Mutations in a minibinder against a Streptomycetaceae peptidoglycan-binding domain-containing protein

The target is a peptidoglycan-binding domain-containing protein from Streptomycetaceae.

Target sequence: MFKKYAARAGVVLGAVAMAVGATMGSASAAEGVGYIGTDTTSGSGVWCVQHLANDVARKAGRATVDEDGEWGPKTKAQVVWFQDRLGLKKDGIVGPETGDYLLYFGDQYYGGTGGYCNAKMPSDWRLGAMYVHTRLD

Starting binder sequence: SEEARRLREADENLVTRGKAFKILAKFVRTGDEAEAERDTKALQREAGDNPAKQRIVEKLKEAIEQYIEAQQ

Predicted complex (target, then binder):
């Protein structure tokens, strides 16, 4: 299935993977960013959840919620819908896994590398996304 | 209507996109090419003759190849 490029340099598997894993895994949530919907209930992180989830919802024909940076029942319902559609745990809480999906599938102006939301949300994928430009949407 | 059909199709494709991302993210974490190949083939079978879902699988293959190339 996957074509390997001619140069499989004999580098890589142990040290680079460990360094990448240690960097990404040590910060199970983005530094200074708590879980949104429990630890964080207002501000730019909440706005980012609302905006990124709304972008996915709009494209799928689902109504949007207000992007007011305030966590409430409608924002939680939007997150639960997002989690359900993407096969995530439907707890209505934005931890690193839900954050990864929001940053990857949402509006890339905000969620992509260098975007406003990239550093404002819990995420384990953030560094991995720097190496993948092909979109699944 | 055509708009309603497009929205239902986009909603259905979102599930496939989520499955594809799970495969990609796991591959990035583990580097296990054989597992990624098995999982991608399974997703391709699930996609059947649906052209939009098959396109998502092809994008998954491209993303995996892009990541492999970036590691060289």
């Amino acid at each position: 299935m996957f074509k390997k490029y001619a140069a499989r340099a004999g580098v890589v598997l142990g040290a680079v993977a460990m360094a990448v894993g240690a960097t990404m895994g040590s910060a199970s949530a983005a530094e200074g960013v708590g879980y949104i919907g429990t630890d964080t209930t207002s501000g730019s992180g909440v706005w980012c959840v609302q905006h990124l989830a709304n972008d996915v919802a709009r494209k799928a024909g689902r109504a949007t919620v207000d992007e007011d940076g305030e966590w409430g029942p409608k924002t939680k319902a939007q997150v639960v819908w997002f989690q359900d559609r993407l096969g995530l745990k439907k707890d209505g809480i934005v931890g690193p896994e839900t954050g990864d999906y929001l940053l990857y599938f949402g509006d890339q102006y905000y969620g992509g590398t260098g975007g406003y939301c990239n550093a404002k949300m819990p995420s384990d994928w953030r560094l991995g996304a720097m190496y993948v430009h092909t979109r699944l949407d | 209507s055509e708009e309603a059909r497009r929205l239902r199709e986009a909603d259905e494709n979102l599930v496939t996109r989520g499955k594809a991302f799970k495969i990609l993210a796991k591959f990035v974490r583990t580097g296990d090419e054989a597992e990624a190949e098995r999982d991608t083939k399974a997703l391709q079978r699930e996609a059947g003759d649906n052209p939009a879902k098959q396109r998502i699988v092809e994008k998954l293959k491209e993303a995996i190849e892009q990541y492999i190339e970036a590691q060289q």

All structures and binding effects described here are computed, not measured.

Design 1 introduces G18A, I56M, K59L and Y67I into the starting binder. Originally, K59 rests against target T134 and L136 and Y67 against target Y131, while G18 and I56 make only glancing contacts. Predicted affinity falls sharply, and the start remains the running best. A18 and M56 pack more closely, but L59 loses T134 and I67 trades Y131 for target V132, losses that may outweigh the added packing.

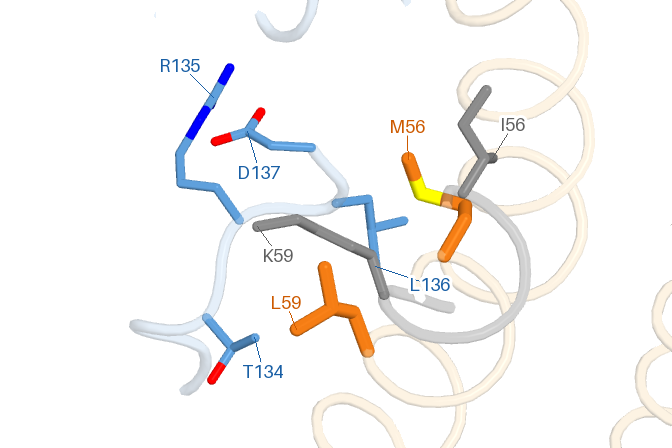
K59L and I56M beside target T134 to D137, with old side chains gray, new ones orange and target residues blue. Each close-up shows one of several predicted models, with close polar atoms joined by dashes; the text counts only contacts that most of the models share.

Design 2 combines R17S, E37D, K61I and Q66E. R17 contacts target F105, L136 and D137, Q66 hydrogen-bonds to target H133 and T134, and E37 and K61 lack steady partners. Predicted affinity rises, making this the running best. D37 and I61 both reach target F2, S17 retains a hydrogen bond to the L136 backbone, and E66 preserves the glutamine's bonds. Covering the hydrophobic F2 ring plausibly helps, although no mutation is isolated.

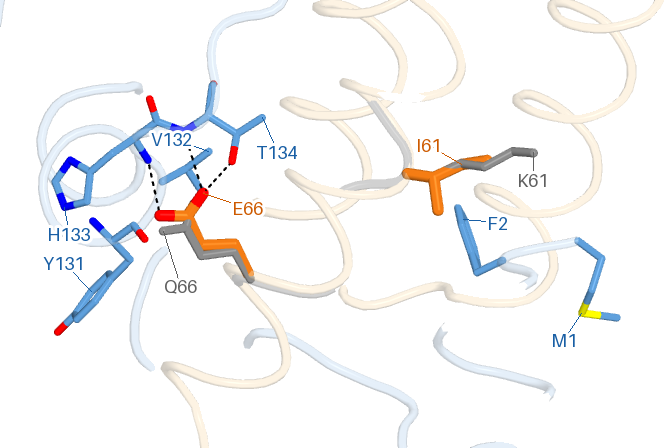
Q66E and K61I near target F2, H133 and T134, with the old binder superposed on the new pose.

Design 3 carries D11Y, F21L and K41A. D11 forms a salt bridge with target R85, F21 sits among target Y101, Y104, F105, W125 and L136, and K41 touches target M1. The set is computed to be strongly unfavorable. No reliable complex emerges, so lost charge pairing and aromatic packing are only possible causes.

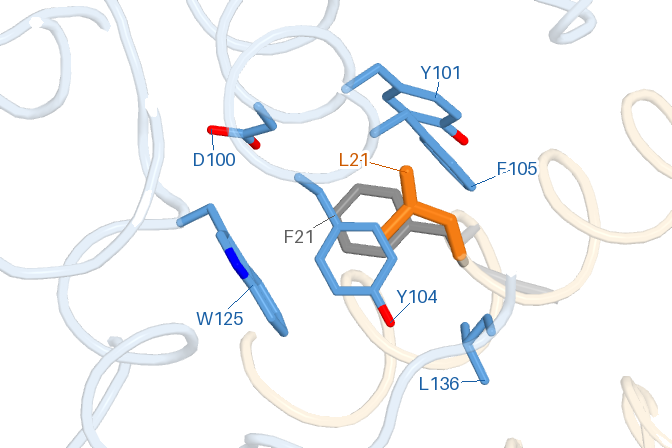
F21L among target Y101, Y104, F105 and W125, superposed on the earlier pose.

Design 4 makes the single mutation K22H, where the lysine grazes target G87 and Y101. Predicted affinity falls. H22 only brushes Y101, but the binder shifts and its D11 loses a backbone hydrogen bond to target R85, suggesting an indirect cost.

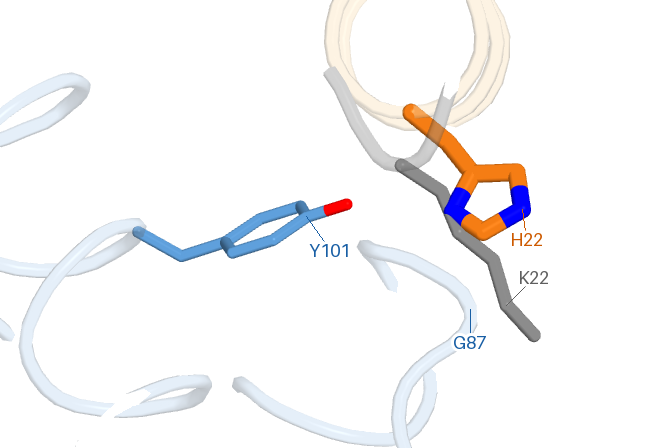
K22H beside target G87 and Y101.

Design 5 applies D37A, K41E and E66R to residues that contact target F2, M1 and the V132 to T134 loop, respectively. Predicted affinity falls steeply. In a shifted pose, R66 still bonds to T134 but loses the hydrogen bonds to the loop's backbone, perhaps because arginine cannot replace glutamate as an acceptor.

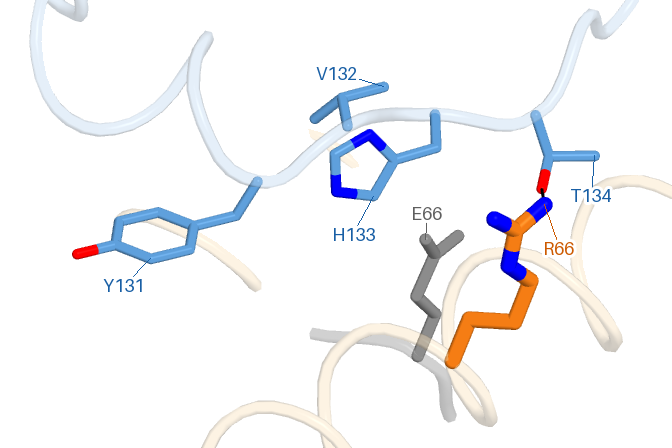
E66R beside target Y131 to T134.

Design 6 introduces A25K, where the alanine scarcely reaches target W125. The mutation is computed to be favorable and joins the running best. K25 lies against W125 and forms a salt bridge with target D100. Lysine probably suits this site because its hydrocarbon stem can cover the ring while its charged tip meets the acid.

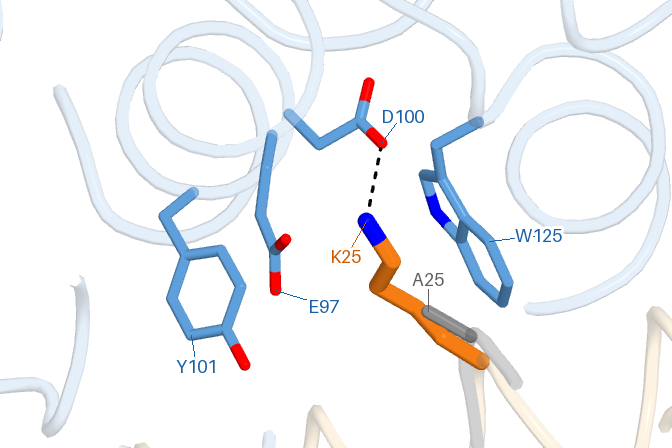
A25K with target E97, D100, Y101 and W125.

Design 7 places A34E at a position without a steady target contact. Predicted affinity is essentially unchanged, and the mutation is not kept. E34 forms a salt bridge with target K3, but such a pair may barely repay the cost of shedding water.

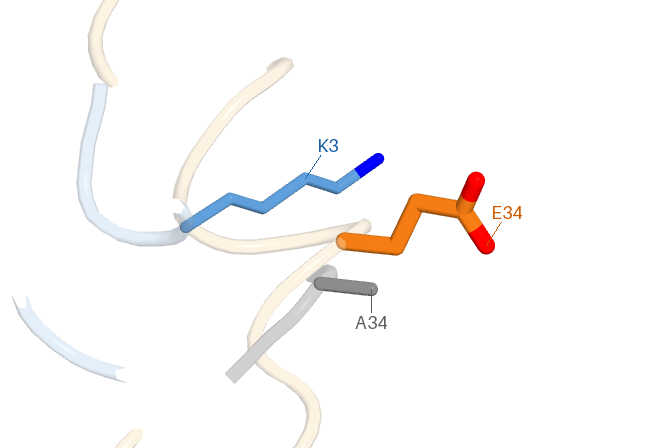
A34E beside target K3.

Design 8 combines E33L, D37E, T40I and E66Q. E33 has no consistent partner, D37 and T40 touch target F2, and E66 bonds to target H133 and T134. The set is computed to be roughly neutral, and the running best stands. L33, E37 and I40 gather around target M1 and F2 without evident benefit, while Q66 keeps the loop hydrogen bonds, suggesting that an amide can serve there.

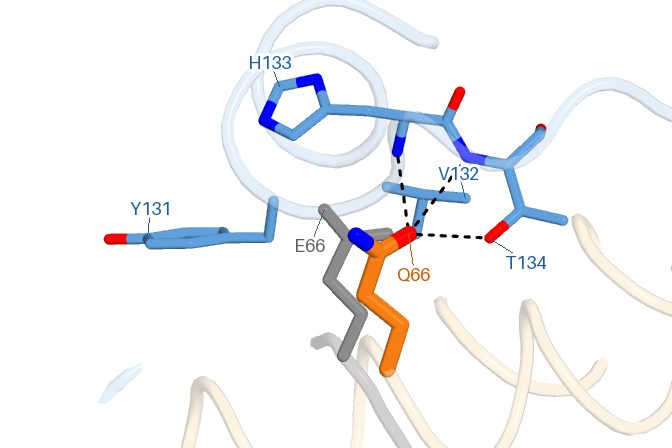
E66Q beside target Y131 to T134.

Design 9 carries S17D, L24A, Q44M and E66I. S17 contacts target F105 and L136, L24 leans on target W125, E66 bonds to target H133 and T134, and Q44 has no steady partner. Predicted affinity falls sharply. The binder moves, A24 nearly loses W125, and both D17 and I66 lack the earlier hydrogen bonds. Isoleucine has no polar group to offer the loop, which likely contributes.

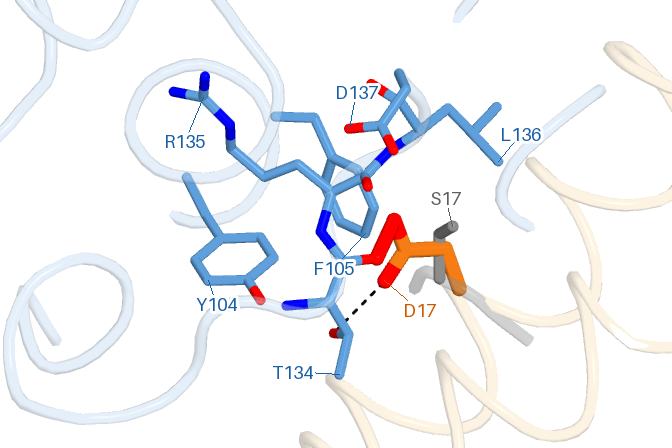
S17D near target F105, L136 and D137.

Design 10 introduces S17T, F21Y, I56K and L60A. S17 bonds to the backbone of target L136, I56 and L60 skim that residue, and F21 occupies the target's aromatic pocket. The combination is computed to be highly unfavorable. The binder cannot be placed with confidence; a buried tyrosine hydroxyl or a weakened binder core might be responsible.

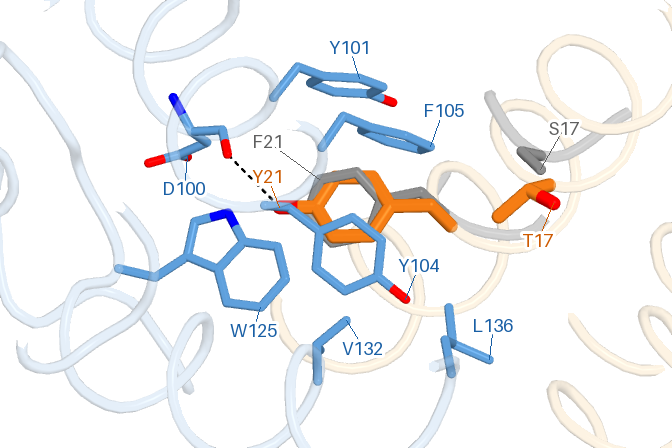
F21Y and S17T near target Y101, Y104, F105 and L136.

Design 11 comprises S17E, Q44E and Q71N. S17 contacts target F105 and L136, Q44 lacks a partner, and Q71 grazes target Y131. Predicted affinity rises, and all three mutations enter the running best. E17 lies against F105 and target D137 without the bond to L136, N71 settles against Y131, and E44 remains free. Closer packing may explain the gain, but individual contributions are unresolved.

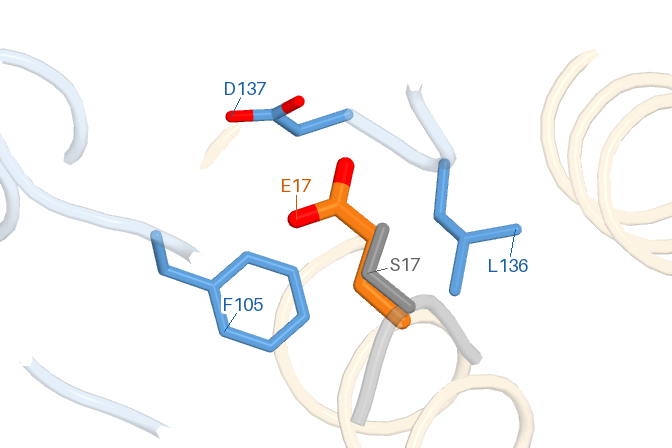
S17E with target F105, L136 and D137.

Design 12 makes D11A, E17D, E44Y and K59Q. D11 pairs with target R85, E17 touches target F105 and D137, K59 meets target T134 and L136, and E44 is unengaged. Predicted affinity falls far below that of the running best. The pose changes, A11 loses the salt bridge, D17 loses D137 and Q59 loses L136. Shortening three contacting side chains together probably loosens the interface.

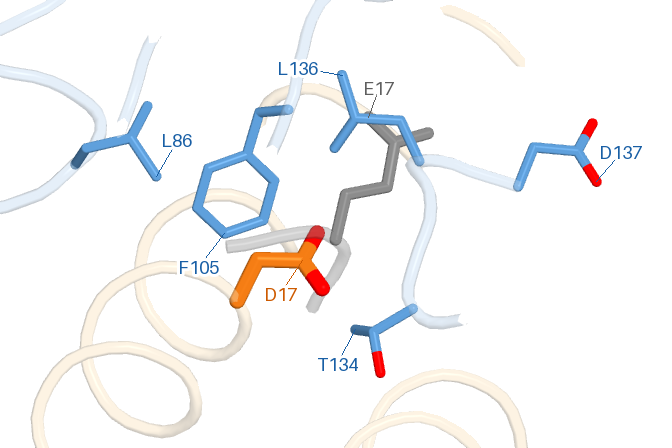
E17D near target F105, L136 and D137.

Design 13 introduces E17P alone, replacing the glutamate that rests on target F105 and D137. It is computed to be strongly unfavorable. P17 keeps only F105, and the binder shifts, with its L7 leaving target A60 and G61 and its L14 leaving target V56. Proline lacks a backbone amide hydrogen and likely distorts the first helix.

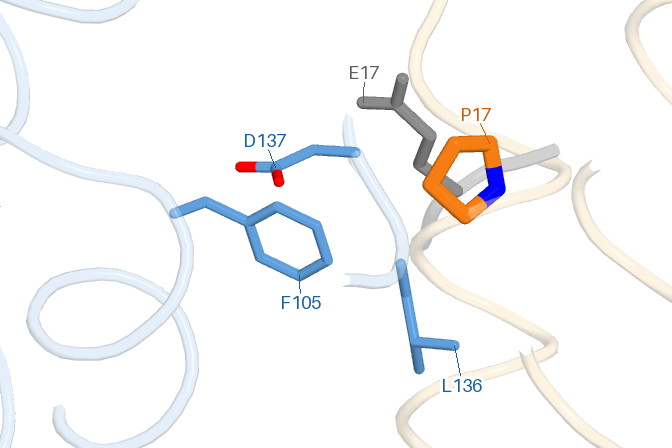
E17P with target F105, L136 and D137.

Design 14 combines L7F, L14D and E17V. L7 touches target A60 and G61, L14 nestles among target V56, W81, R85 and L86, and E17 meets target F105 and D137. Predicted affinity falls. V17 adds target L136, but F7 finds no steady partner and D14 retains only R85. Its new salt bridge there seems a poor exchange for hydrophobic packing.

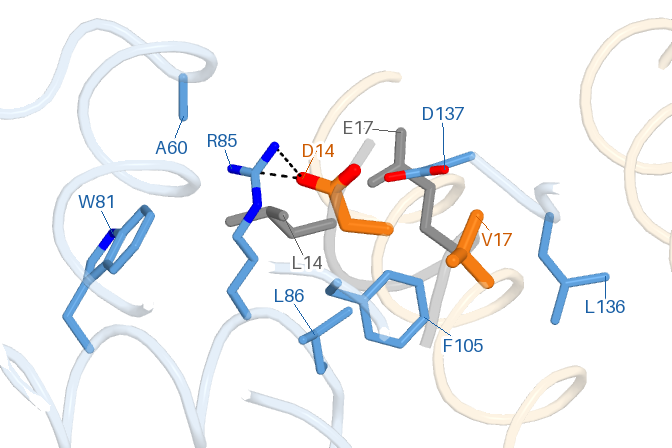
L14D and E17V near target W81, R85, L86, F105 and L136.

Design 15 applies E17A, D37E and E66Q. E17 contacts target F105 and D137, D37 touches target F2, and E66 bonds to target H133 and T134. Predicted affinity falls steeply. A17 loses D137, whereas E37 adds target M1 and Q66 preserves its bonds. Because D37E and E66Q are tolerated in design 8, E17A is the likeliest cause, though the backgrounds differ.

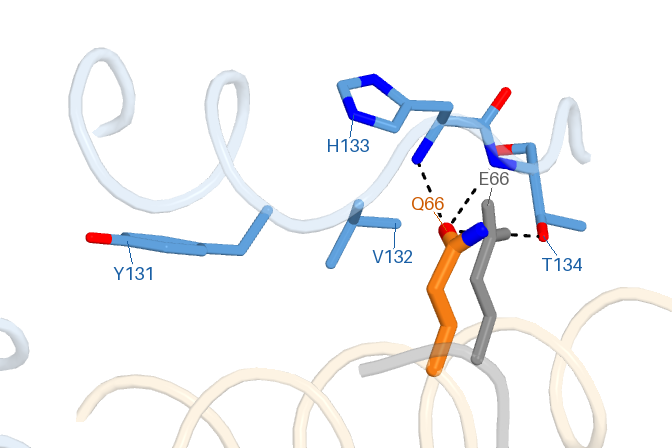
E66Q with target Y131, V132, H133 and T134.

Design 16 carries L14E, V28S, E44N and Y67S. L14 covers the patch around target W81, V28 touches target W125 and L127, Y67 meets target Y131 and V132, and E44 has no partner. These mutations are computed to be highly unfavorable. In a displaced pose, E14 pairs with target R85 but leaves the hydrophobic patch, S28 touches only target G128, and S67 loses V132. Stripping nonpolar surface from three sites probably outweighs the new polar contacts.

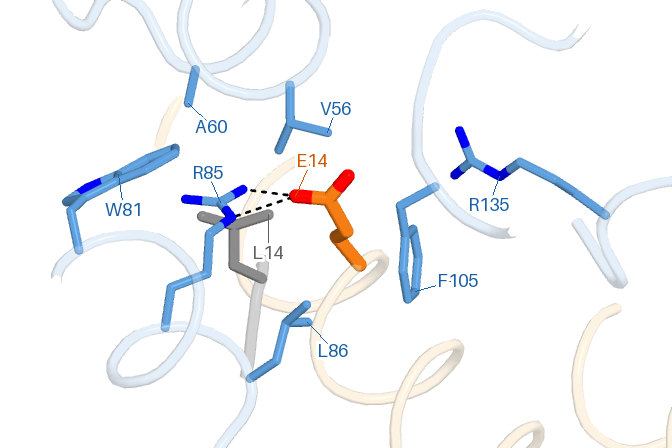
L14E near target V56, W81, R85 and L86.

Design 17 introduces F21W, where the phenylalanine contacts target D100, Y101, Y104, F105, W125 and L136. Predicted affinity falls sharply. No dependable pose is available to explain this, but the larger indole may not fit the pocket.

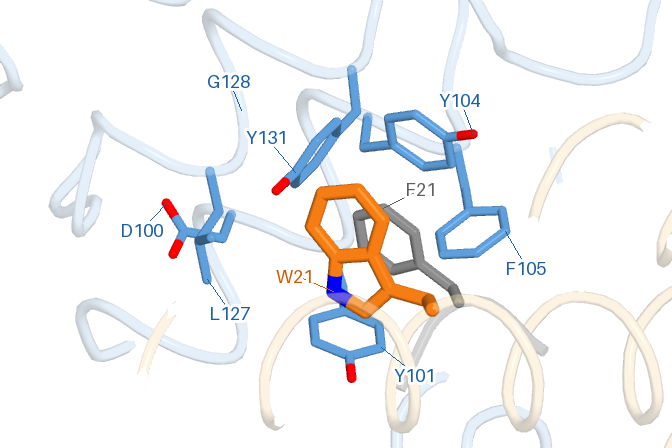
F21W near target Y101, Y104, F105 and Y131.

The overall best is design 11, whose predicted affinity is far above that of the start and whose interface is modelled with confidence. Relative to the starting binder, it carries R17E, A25K, E37D, Q44E, K61I, Q66E and Q71N.

Final binder sequence: SEEARRLREADENLVTEGKAFKILKKFVRTGDEAEADRDTKALEREAGDNPAKQRIVEKLIEAIEEYIEANQ

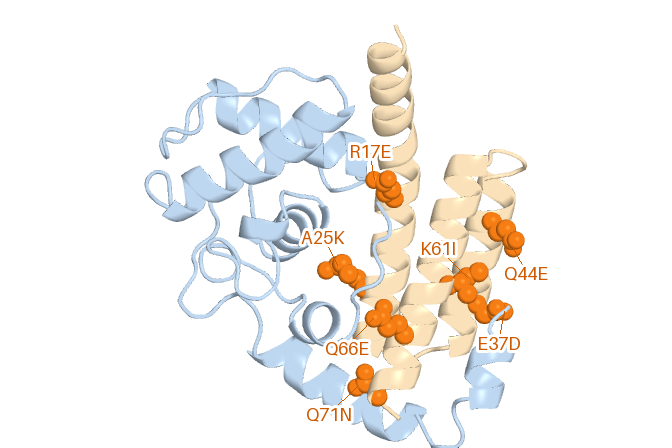
The final complex, with the target pale blue, the binder pale orange and side chains that differ from the start as orange spheres.

The predictions favor a binder whose first helix places phenylalanine at 21 in the target's aromatic pocket, leucine at 14 against target V56, W81 and L86, and aliphatic side chains at 24 and 28 on target W125. Charge pairs flank these contacts: aspartate at 11 meets target R85, and lysine at 25, the only gain traced to a single mutation, meets target D100. Glutamate is favored at 17, and lysine over histidine at 22. On the other helices, the favored design covers target F2 with D37 and I61, offers a hydrogen-bond acceptor at 66 to target H133 and T134, and lines the surrounding target loop with K59, Y67 and N71.

The predictions disfavor proline at 17 and tryptophan at 21. Less directly, combined mutations argue against other replacements at 21, acids at 14, aspartate or alanine at 17, and arginine or isoleucine at 66. An extra salt bridge at the edge of the interface, as at binder position 34, need not raise predicted affinity.